The target is a bacterial protein containing a PadR transcription regulator N-terminal domain: MEPLARLGRATVDVLVELLADDRPRWGLELIKATGRPSGTVYPLLDRLEQAGWVTSSWDDDAGRRGPRRRLYALTPDGAAAARAAVRRATSARPARLAPRPVTG

The starting minibinder, our first lead, is: SLKEMIKEVIKAFEKYYKTKDIKQLIKDLEEAMGGEKFSKKAKDKLKRLVKENANKPYDAEVIFAVALIGAEALGYSESEVYDMFMEVYNE

Computed backbone of the complex, before any changes:
């Protein structure tokens, strides 16, 4: 697995979604969940896969006809790196300047 | 309609994956998106997208990307395209 030195906000958002559910995720679901454009999400998924952070597989749904779904999941090393990246992104916001929501 | 356009884009790619005829794919996409010819620049971009993904199976993500290009040119938002694509995909 290759480290990535700089991760943009969109990449962190995708990593949060992948960490939230350890089941393989369809790329279009990640686009919806993050609110990021497809033109942003797909290139970053490709970069994460090339760096060894995620892996992809094809959804082999025997009952489905039509286009195939490519599903993404964090590798074990990628999950560890994603957790560290998400911690760094959340710790950059001072707690004093951004009080926590009390309801939600 | 956006729904009919998306169905025709999917059908165009289904034919393309059997025939590998990219010129016919471009013609089918032009028809699906209102019948006007794509500019040379647009054709070249579509050909690159298709070639970069040629080693993948019949891929929903590529088809969505192409449908989005056409639908945004017609004034639809990506959110509208996503919702309709999902409706068609789950039929």
């Amino acid at each position: 697995m290759e480290p990535l030195a700089r991760l943009g906000r969109a990449t962190v958002d995708v990593l949060v979604e992948l960490l939230a559910d350890d089941r393989p995720r369809w790329g279009l679901e990640l686009i919806k969940a993050t609110g990021r454009p497809s033109g942003t999400v797909y290139p970053l998924l490709d970069r994460l896969e090339q760096a060894g952070w995620v892996t992809s597989s094809w959804d082999d749904d025997a009952g489905r006809r039509g286009p195939r779904r490519r599903l993404y999941a964090l590798t074990p090393d990628g999950a560890a790196a994603a957790r560290a990246a998400v911690r760094r992104a959340t710790s950059a916001r001072p707690a004093r300047l951004a009080p926590r929501p009390v309801t939600g | 309609s956006l729904k009919e356009m998306i169905k025709e884009v999917i059908k165009a790619f289904e034919k393309y994956y059997k025939t590998k005829d990219i010129k016919q794919l471009i013609k089918d996409l032009e028809e699906a998106m209102g019948g006007e010819k794509f500019s040379k620049k647009a054709k070249d971009k579509l050909k690159r997208l298709v070639k970069e993904n040629a080693n993948k199976p019949y891929d929903a993500e590529v088809i969505f990307a192409v449908a989005l290009i056409g639908a945004e040119a017609l004034g639809y938002s990506e959110s509208e395209v996503y919702d309709m694509f999902m409706e068609v995909y789950n039929e």

The site on the target combines helix residues, including L28, K32, S38 and Y42, with W58 on a strand, W26 in a loop, and an arginine-rich loop running from R64 to R69. The binder faces it mainly with helices 4 and 5 and the loop before helix 4. Every structure and outcome here is computed, and nothing has been measured in a lab.

## Design 1: Y89W

Problem: Binder Y89, on helix 5, rests against target W26, R64, P67 and R69 and hydrogen-bonds to R64 and the P67 backbone. Is the Y89W version a better binder than the current lead?

Solution: No, it is predicted to be poorer. It has no reliable modelled placement, so we can only infer that the bulky indole fits badly or cannot reproduce the bond to P67.

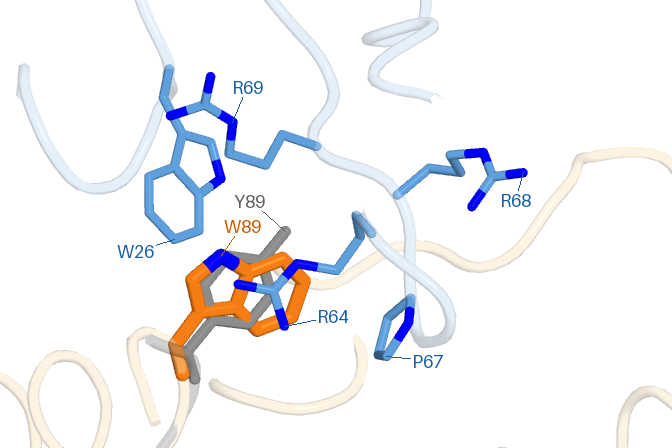
Y89W is shown with the old side chain in gray, the new one in orange, and target W26, R64, P67 and R69 in blue. Dashes in these pictures mark polar contacts in a single prediction; a bond that most other predictions lack is treated as absent in the text.

## Design 2: D59L

Problem: Binder D59, in the loop before helix 4, lies against target W58. Is binding diminished in the D59L variant?

Solution: Yes, predicted binding is diminished. The new contacts are uncertain, but this loop position may suit a small polar residue better than a hydrophobic one, even beside a tryptophan.

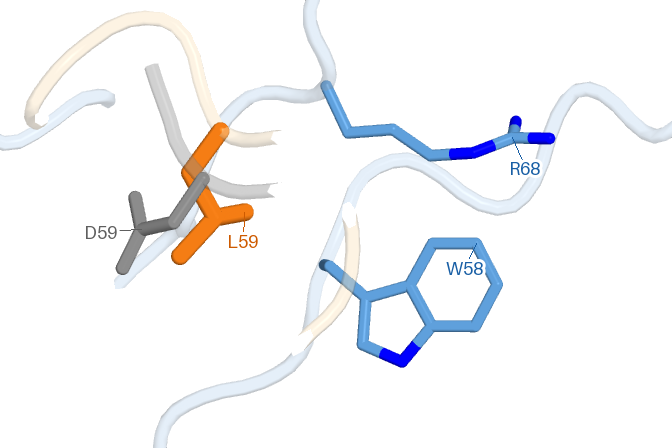
D59L is shown with target W58 and R68.

## Design 3: E78D

Problem: Binder E78, on helix 5, touches target P37 and hydrogen-bonds to the backbone and side chain of S38. What does E78D do to affinity?

Solution: It lowers predicted affinity sharply, and no dependable pose emerges. Aspartate keeps the charge but is a carbon shorter, so it probably falls short of S38.

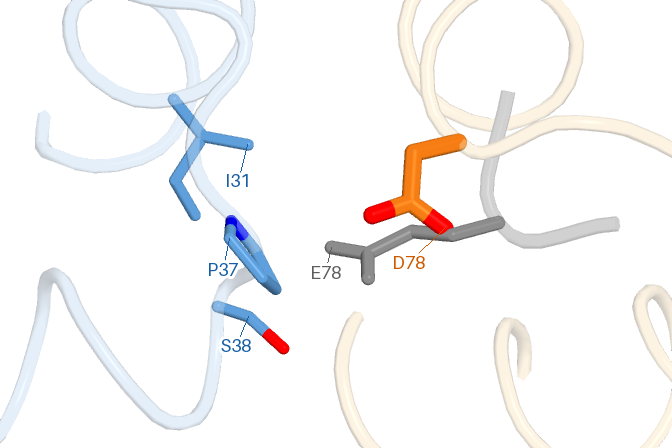
E78D is shown with target I31, P37 and S38.

## Design 4: E78I

Problem: The current lead still has E78, bonded to target S38. Does E78I strengthen binding?

Solution: No, binding is predicted to weaken. The modelled arrangement is unreliable, but isoleucine's side chain cannot form hydrogen bonds, which likely leaves S38 without its partner.

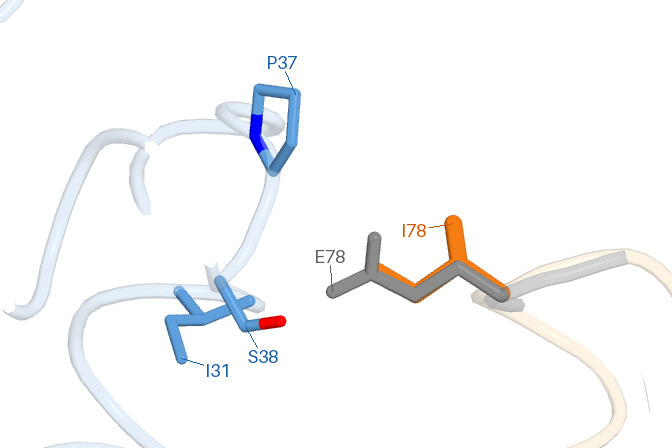
E78I is laid onto the earlier design's pose, beside target I31, P37 and S38.

## Design 5: Y58D

Problem: Binder loop residue Y58 covers target G66 and P67, and its backbone hydrogen-bonds to that of R68. Is the Y58D version a better binder?

Solution: No, it is predicted to be far poorer, with no trustworthy placement. Although arginines are nearby, a negative charge apparently cannot replace a ring lying against glycine and proline.

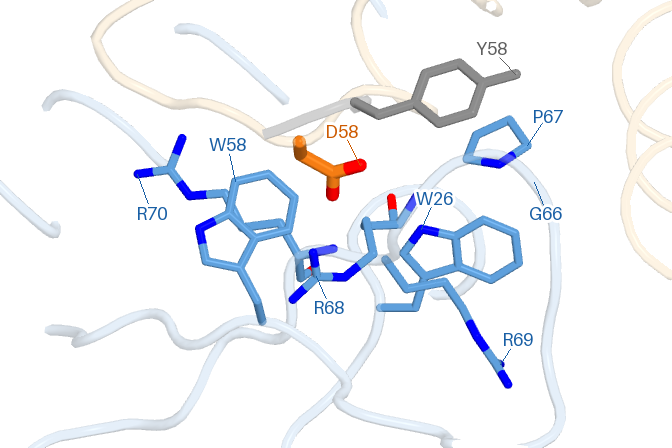
Y58D is laid onto the earlier design's pose, with target residues including G66, P67 and R68.

## Design 6: Y82Q

Problem: Binder Y82, on helix 5, leans on target L28 and K32. Is binding diminished in the Y82Q variant?

Solution: No, predicted binding is about the same, and the edit is not kept. Q82 touches target I31 instead, while binder M86 gains contact with target L28, so gains and losses may cancel.

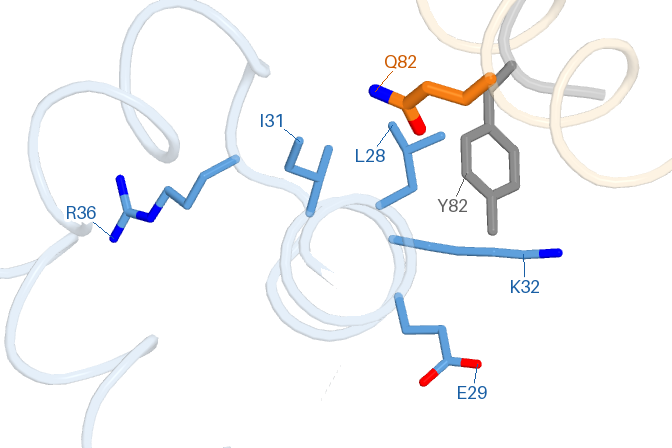
Y82Q is shown with target L28, E29, I31, K32 and R36.

## Design 7: Y82V

Problem: Take the same tyrosine, against target L28 and K32. What does Y82V do to affinity?

Solution: It raises predicted affinity greatly, and this design becomes the current lead. V82 only grazes target L28, I31 and K32, but binder F85 now reaches target W26, and binder M86 reaches target L28 and E29. A compact hydrophobic residue probably lets its neighbours settle against the target more fully than tyrosine or glutamine does.

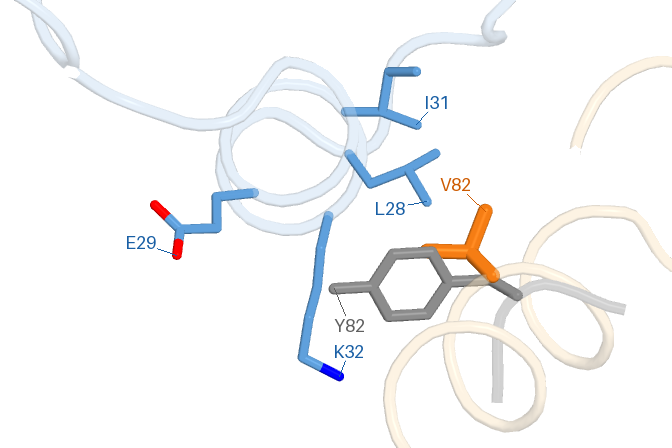
Y82V is shown with target L28, E29, I31 and K32.

## Design 8: M86Y

Problem: With V82 in place, binder M86 on helix 5 sits among target W26, L28, E29 and K32. Does M86Y strengthen binding?

Solution: No, modelled binding gets much weaker. Y86 keeps W26 and E29 but loses L28 and K32, although binder V82 moves against L28. A rigid ring seems unable to follow this surface as flexible methionine does.

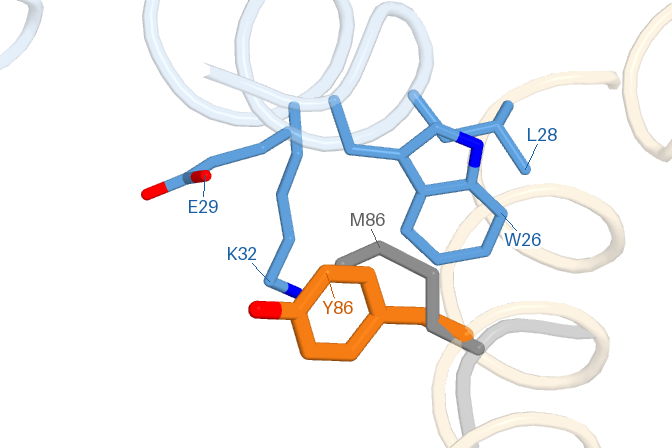
M86Y is shown with target W26, L28, E29 and K32.

## Design 9: M86W

Problem: Consider M86 again, spanning target W26, L28, E29 and K32. Is the M86W version a better binder than the current lead?

Solution: No, it is computed to be far poorer. W86 retains W26, E29 and K32 but misses L28, as tyrosine does. Shape appears to matter more here than hydrophobic bulk.

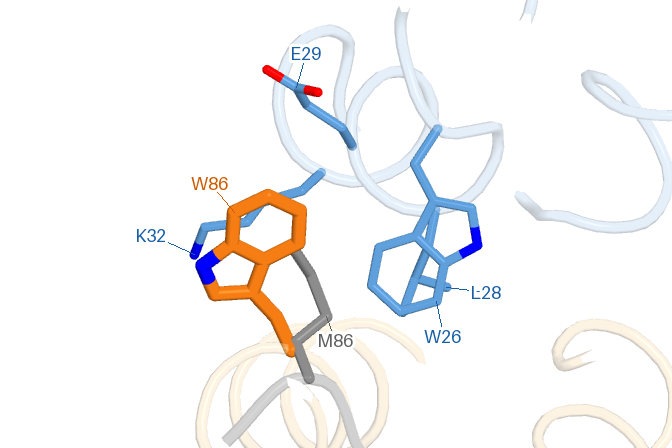
M86W is shown with target W26, L28, E29 and K32.

## Design 10: E61D

Problem: Binder E61, on helix 4, touches target Y42 and hydrogen-bonds to Y72. Is binding diminished in the E61D variant?

Solution: No, predicted binding is enhanced, and D61 joins V82 in the current lead. It still touches Y42 and trades the Y72 bond for hydrogen bonds to target W26 and Y42. The shorter side chain may simply fit this space better.

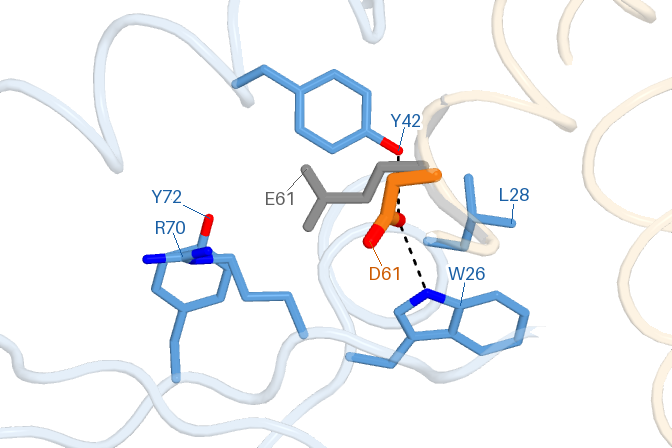
E61D is shown with target W26, L28, Y42, R70 and Y72.

## Design 11: Y89R

Problem: Binder Y89 still lies among target W26, R64, P67 and R69, bonding to R64 and the P67 backbone. What does Y89R do to affinity?

Solution: It leaves predicted affinity about unchanged, so Y89 stays. R89 keeps much of the packing and the P67 bond, and adds a salt bridge to the target's D59. Repulsion from target R64 and R69 may offset that gain.

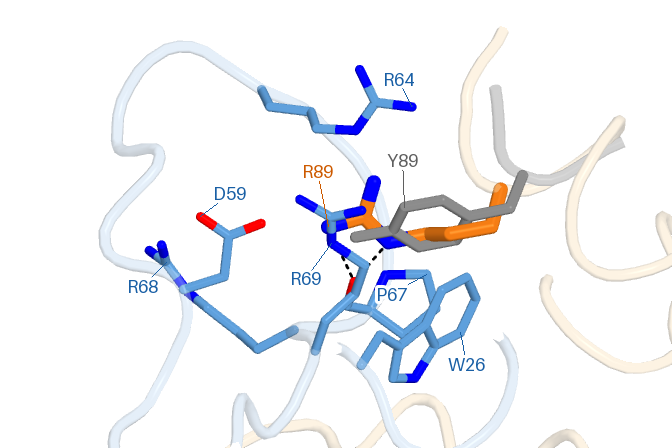
Y89R is shown with target W26, D59, R64, P67 and R69.

## Design 12: F85L

Problem: Binder F85, on helix 5, presses against target W26 and L28. Does F85L strengthen binding?

Solution: No, binding is expected to weaken. L85 touches the same residues, and binder A60, F64 and V82 even gain contacts, so the contacts alone do not explain the loss. Perhaps the aromatic ring fills the space more completely.

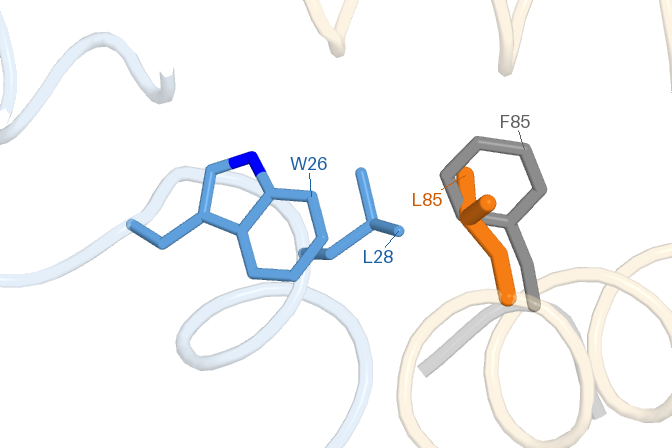
F85L is shown with target W26 and L28.

## Design 13: P57K

Problem: Binder loop residue P57 rests on target W58. Is the P57K version a better binder?

Solution: No, the two are predicted to be on par, and P57 stays. K57 keeps the W58 contact and forms a salt bridge with target D60, which may barely repay the cost of ordering and desolvating a lysine.

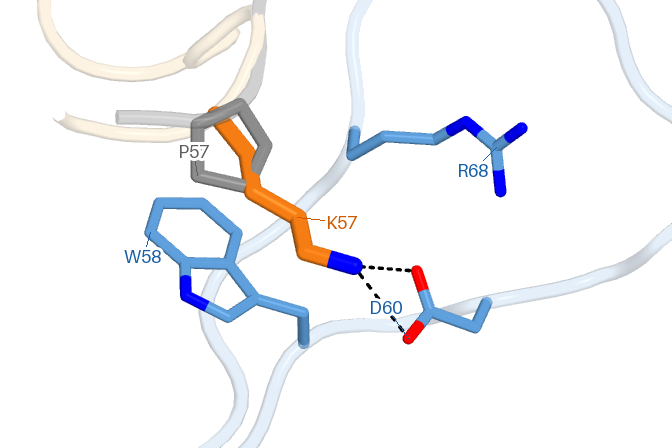
P57K is shown with target W58, D60 and R68.

## Design 14: D59S

Problem: The binder's D59 remains against target W58. Is binding diminished in the D59S variant?

Solution: No, computed binding is about level, and the edit is not carried forward. S59 still touches W58. Binder D61 gains a hydrogen bond to the target's R70 backbone, while binder Y89 loses one to target R64. The negative charge seems dispensable if the residue stays small and polar.

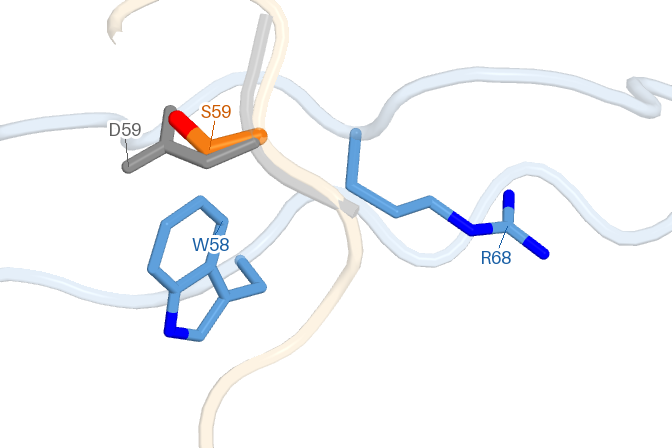
D59S is shown with target W58 and R68.

## Design 15: F64A

Problem: Binder F64, on helix 4, contacts target L28 and Y42. What does F64A do to affinity?

Solution: It lowers predicted affinity. A64 keeps L28 but loses Y42. Removing the ring probably leaves a gap that binder V82's added contact with L28 cannot make up for.

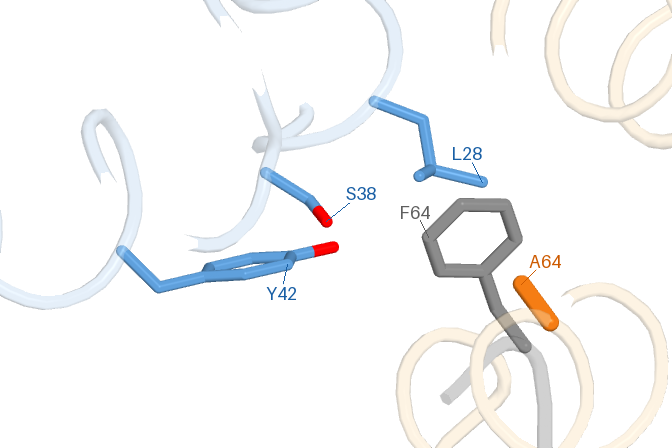
F64A is shown with target L28, S38 and Y42.

## Design 16: E78Q

Problem: Binder E78 sits against target P37 and S38, bonding to the serine's backbone and side chain. Does E78Q strengthen binding?

Solution: No, predicted binding stays about the same, so E78 remains. Q78 touches P37 and hydrogen-bonds to the backbones of target R36 and S38. This suggests that length and hydrogen bonding matter more than negative charge.

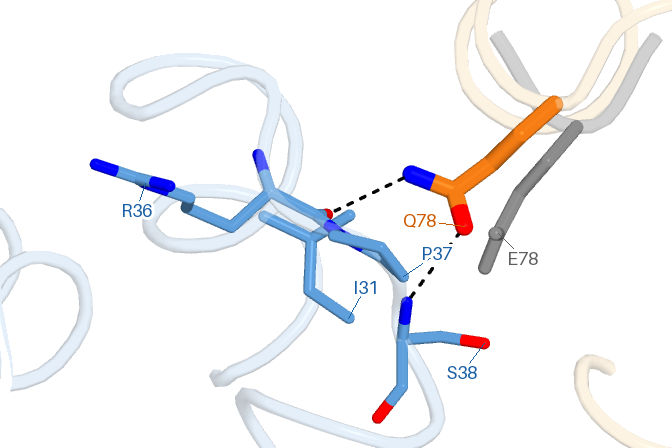
E78Q is shown with target I31, R36, P37 and S38.

## Design 17: E78R

Problem: Start again from E78 and its bonds to target S38. Is the E78R version a better binder?

Solution: No, it is predicted to be far poorer. R78 still touches target P37 but leaves S38 and bonds to the G35 backbone. Arginine is probably too long, and its side chain cannot accept hydrogen bonds as glutamate and glutamine can.

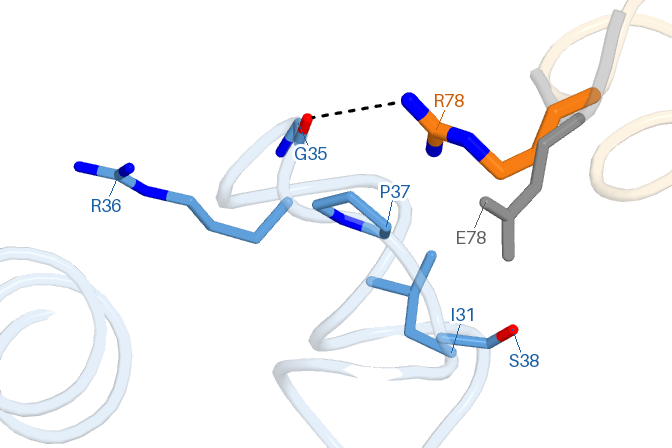
E78R is shown with target G35, R36, P37 and S38.

## Design 18: D59N

Problem: Return to the binder's D59, in the loop beside target W58. Is binding diminished in the D59N variant?

Solution: No, predicted binding is enhanced, and this design becomes the current lead. N59 still touches W58, while binder D61 loses its hydrogen bonds to target W26 and Y42, and binder Y89 loses one to target R64. These contacts do not explain the gain. Asparagine may suit the loop by keeping aspartate's shape and polarity without its charge.

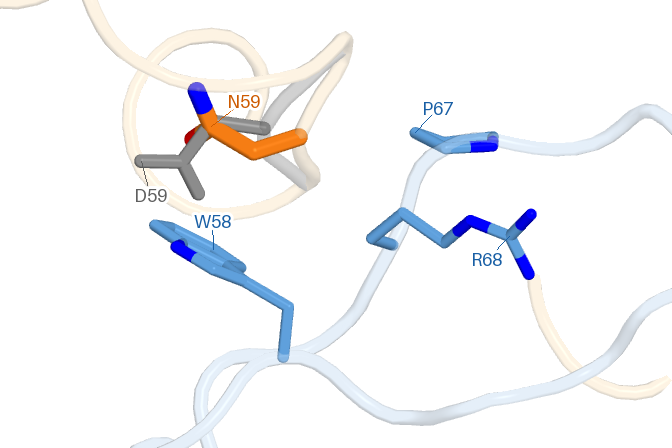
D59N is shown with target W58, P67 and R68.

## The best design

The best design of the series carries D59N, E61D and Y82V. It is predicted to bind far better than the start, with a confidently modelled interface.

Its sequence is: SLKEMIKEVIKAFEKYYKTKDIKQLIKDLEEAMGGEKFSKKAKDKLKRLVKENANKPYNADVIFAVALIGAEALGYSESEVVDMFMEVYNE

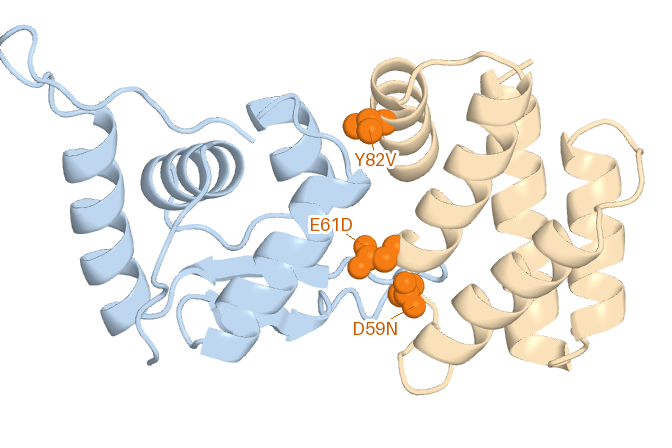
The whole final complex is shown with the target in pale blue, the binder in pale orange, and the side chains that differ from the start as orange spheres.

## What this target wants

The predictions favor well-fitted hydrophobic cover over target W26 and L28, supplied by binder F64, F85 and M86. Keep the rings at 64 and 85, avoid tyrosine and tryptophan at 86, and use a compact valine at 82, which seems to give its neighbours room.

Against the target loop around P67, they favor tyrosine over aspartate at binder position 58, where the backbone pairs with target R68. At binder position 89, tyrosine or arginine can pack and donate a hydrogen bond to the P67 backbone, whereas tryptophan fares worse.

At the binder's polar positions, fit appears to matter more than charge. Position 78 does best with glutamate or glutamine reaching target S38, and poorly with aspartate, isoleucine or arginine. Position 61 favors aspartate over glutamate, although its hydrogen bonds do not persist in the final model. Position 59, beside target W58, favors a small polar residue over leucine, with asparagine the best tried. New salt bridges from binder positions 57 and 89 bring no predicted advantage.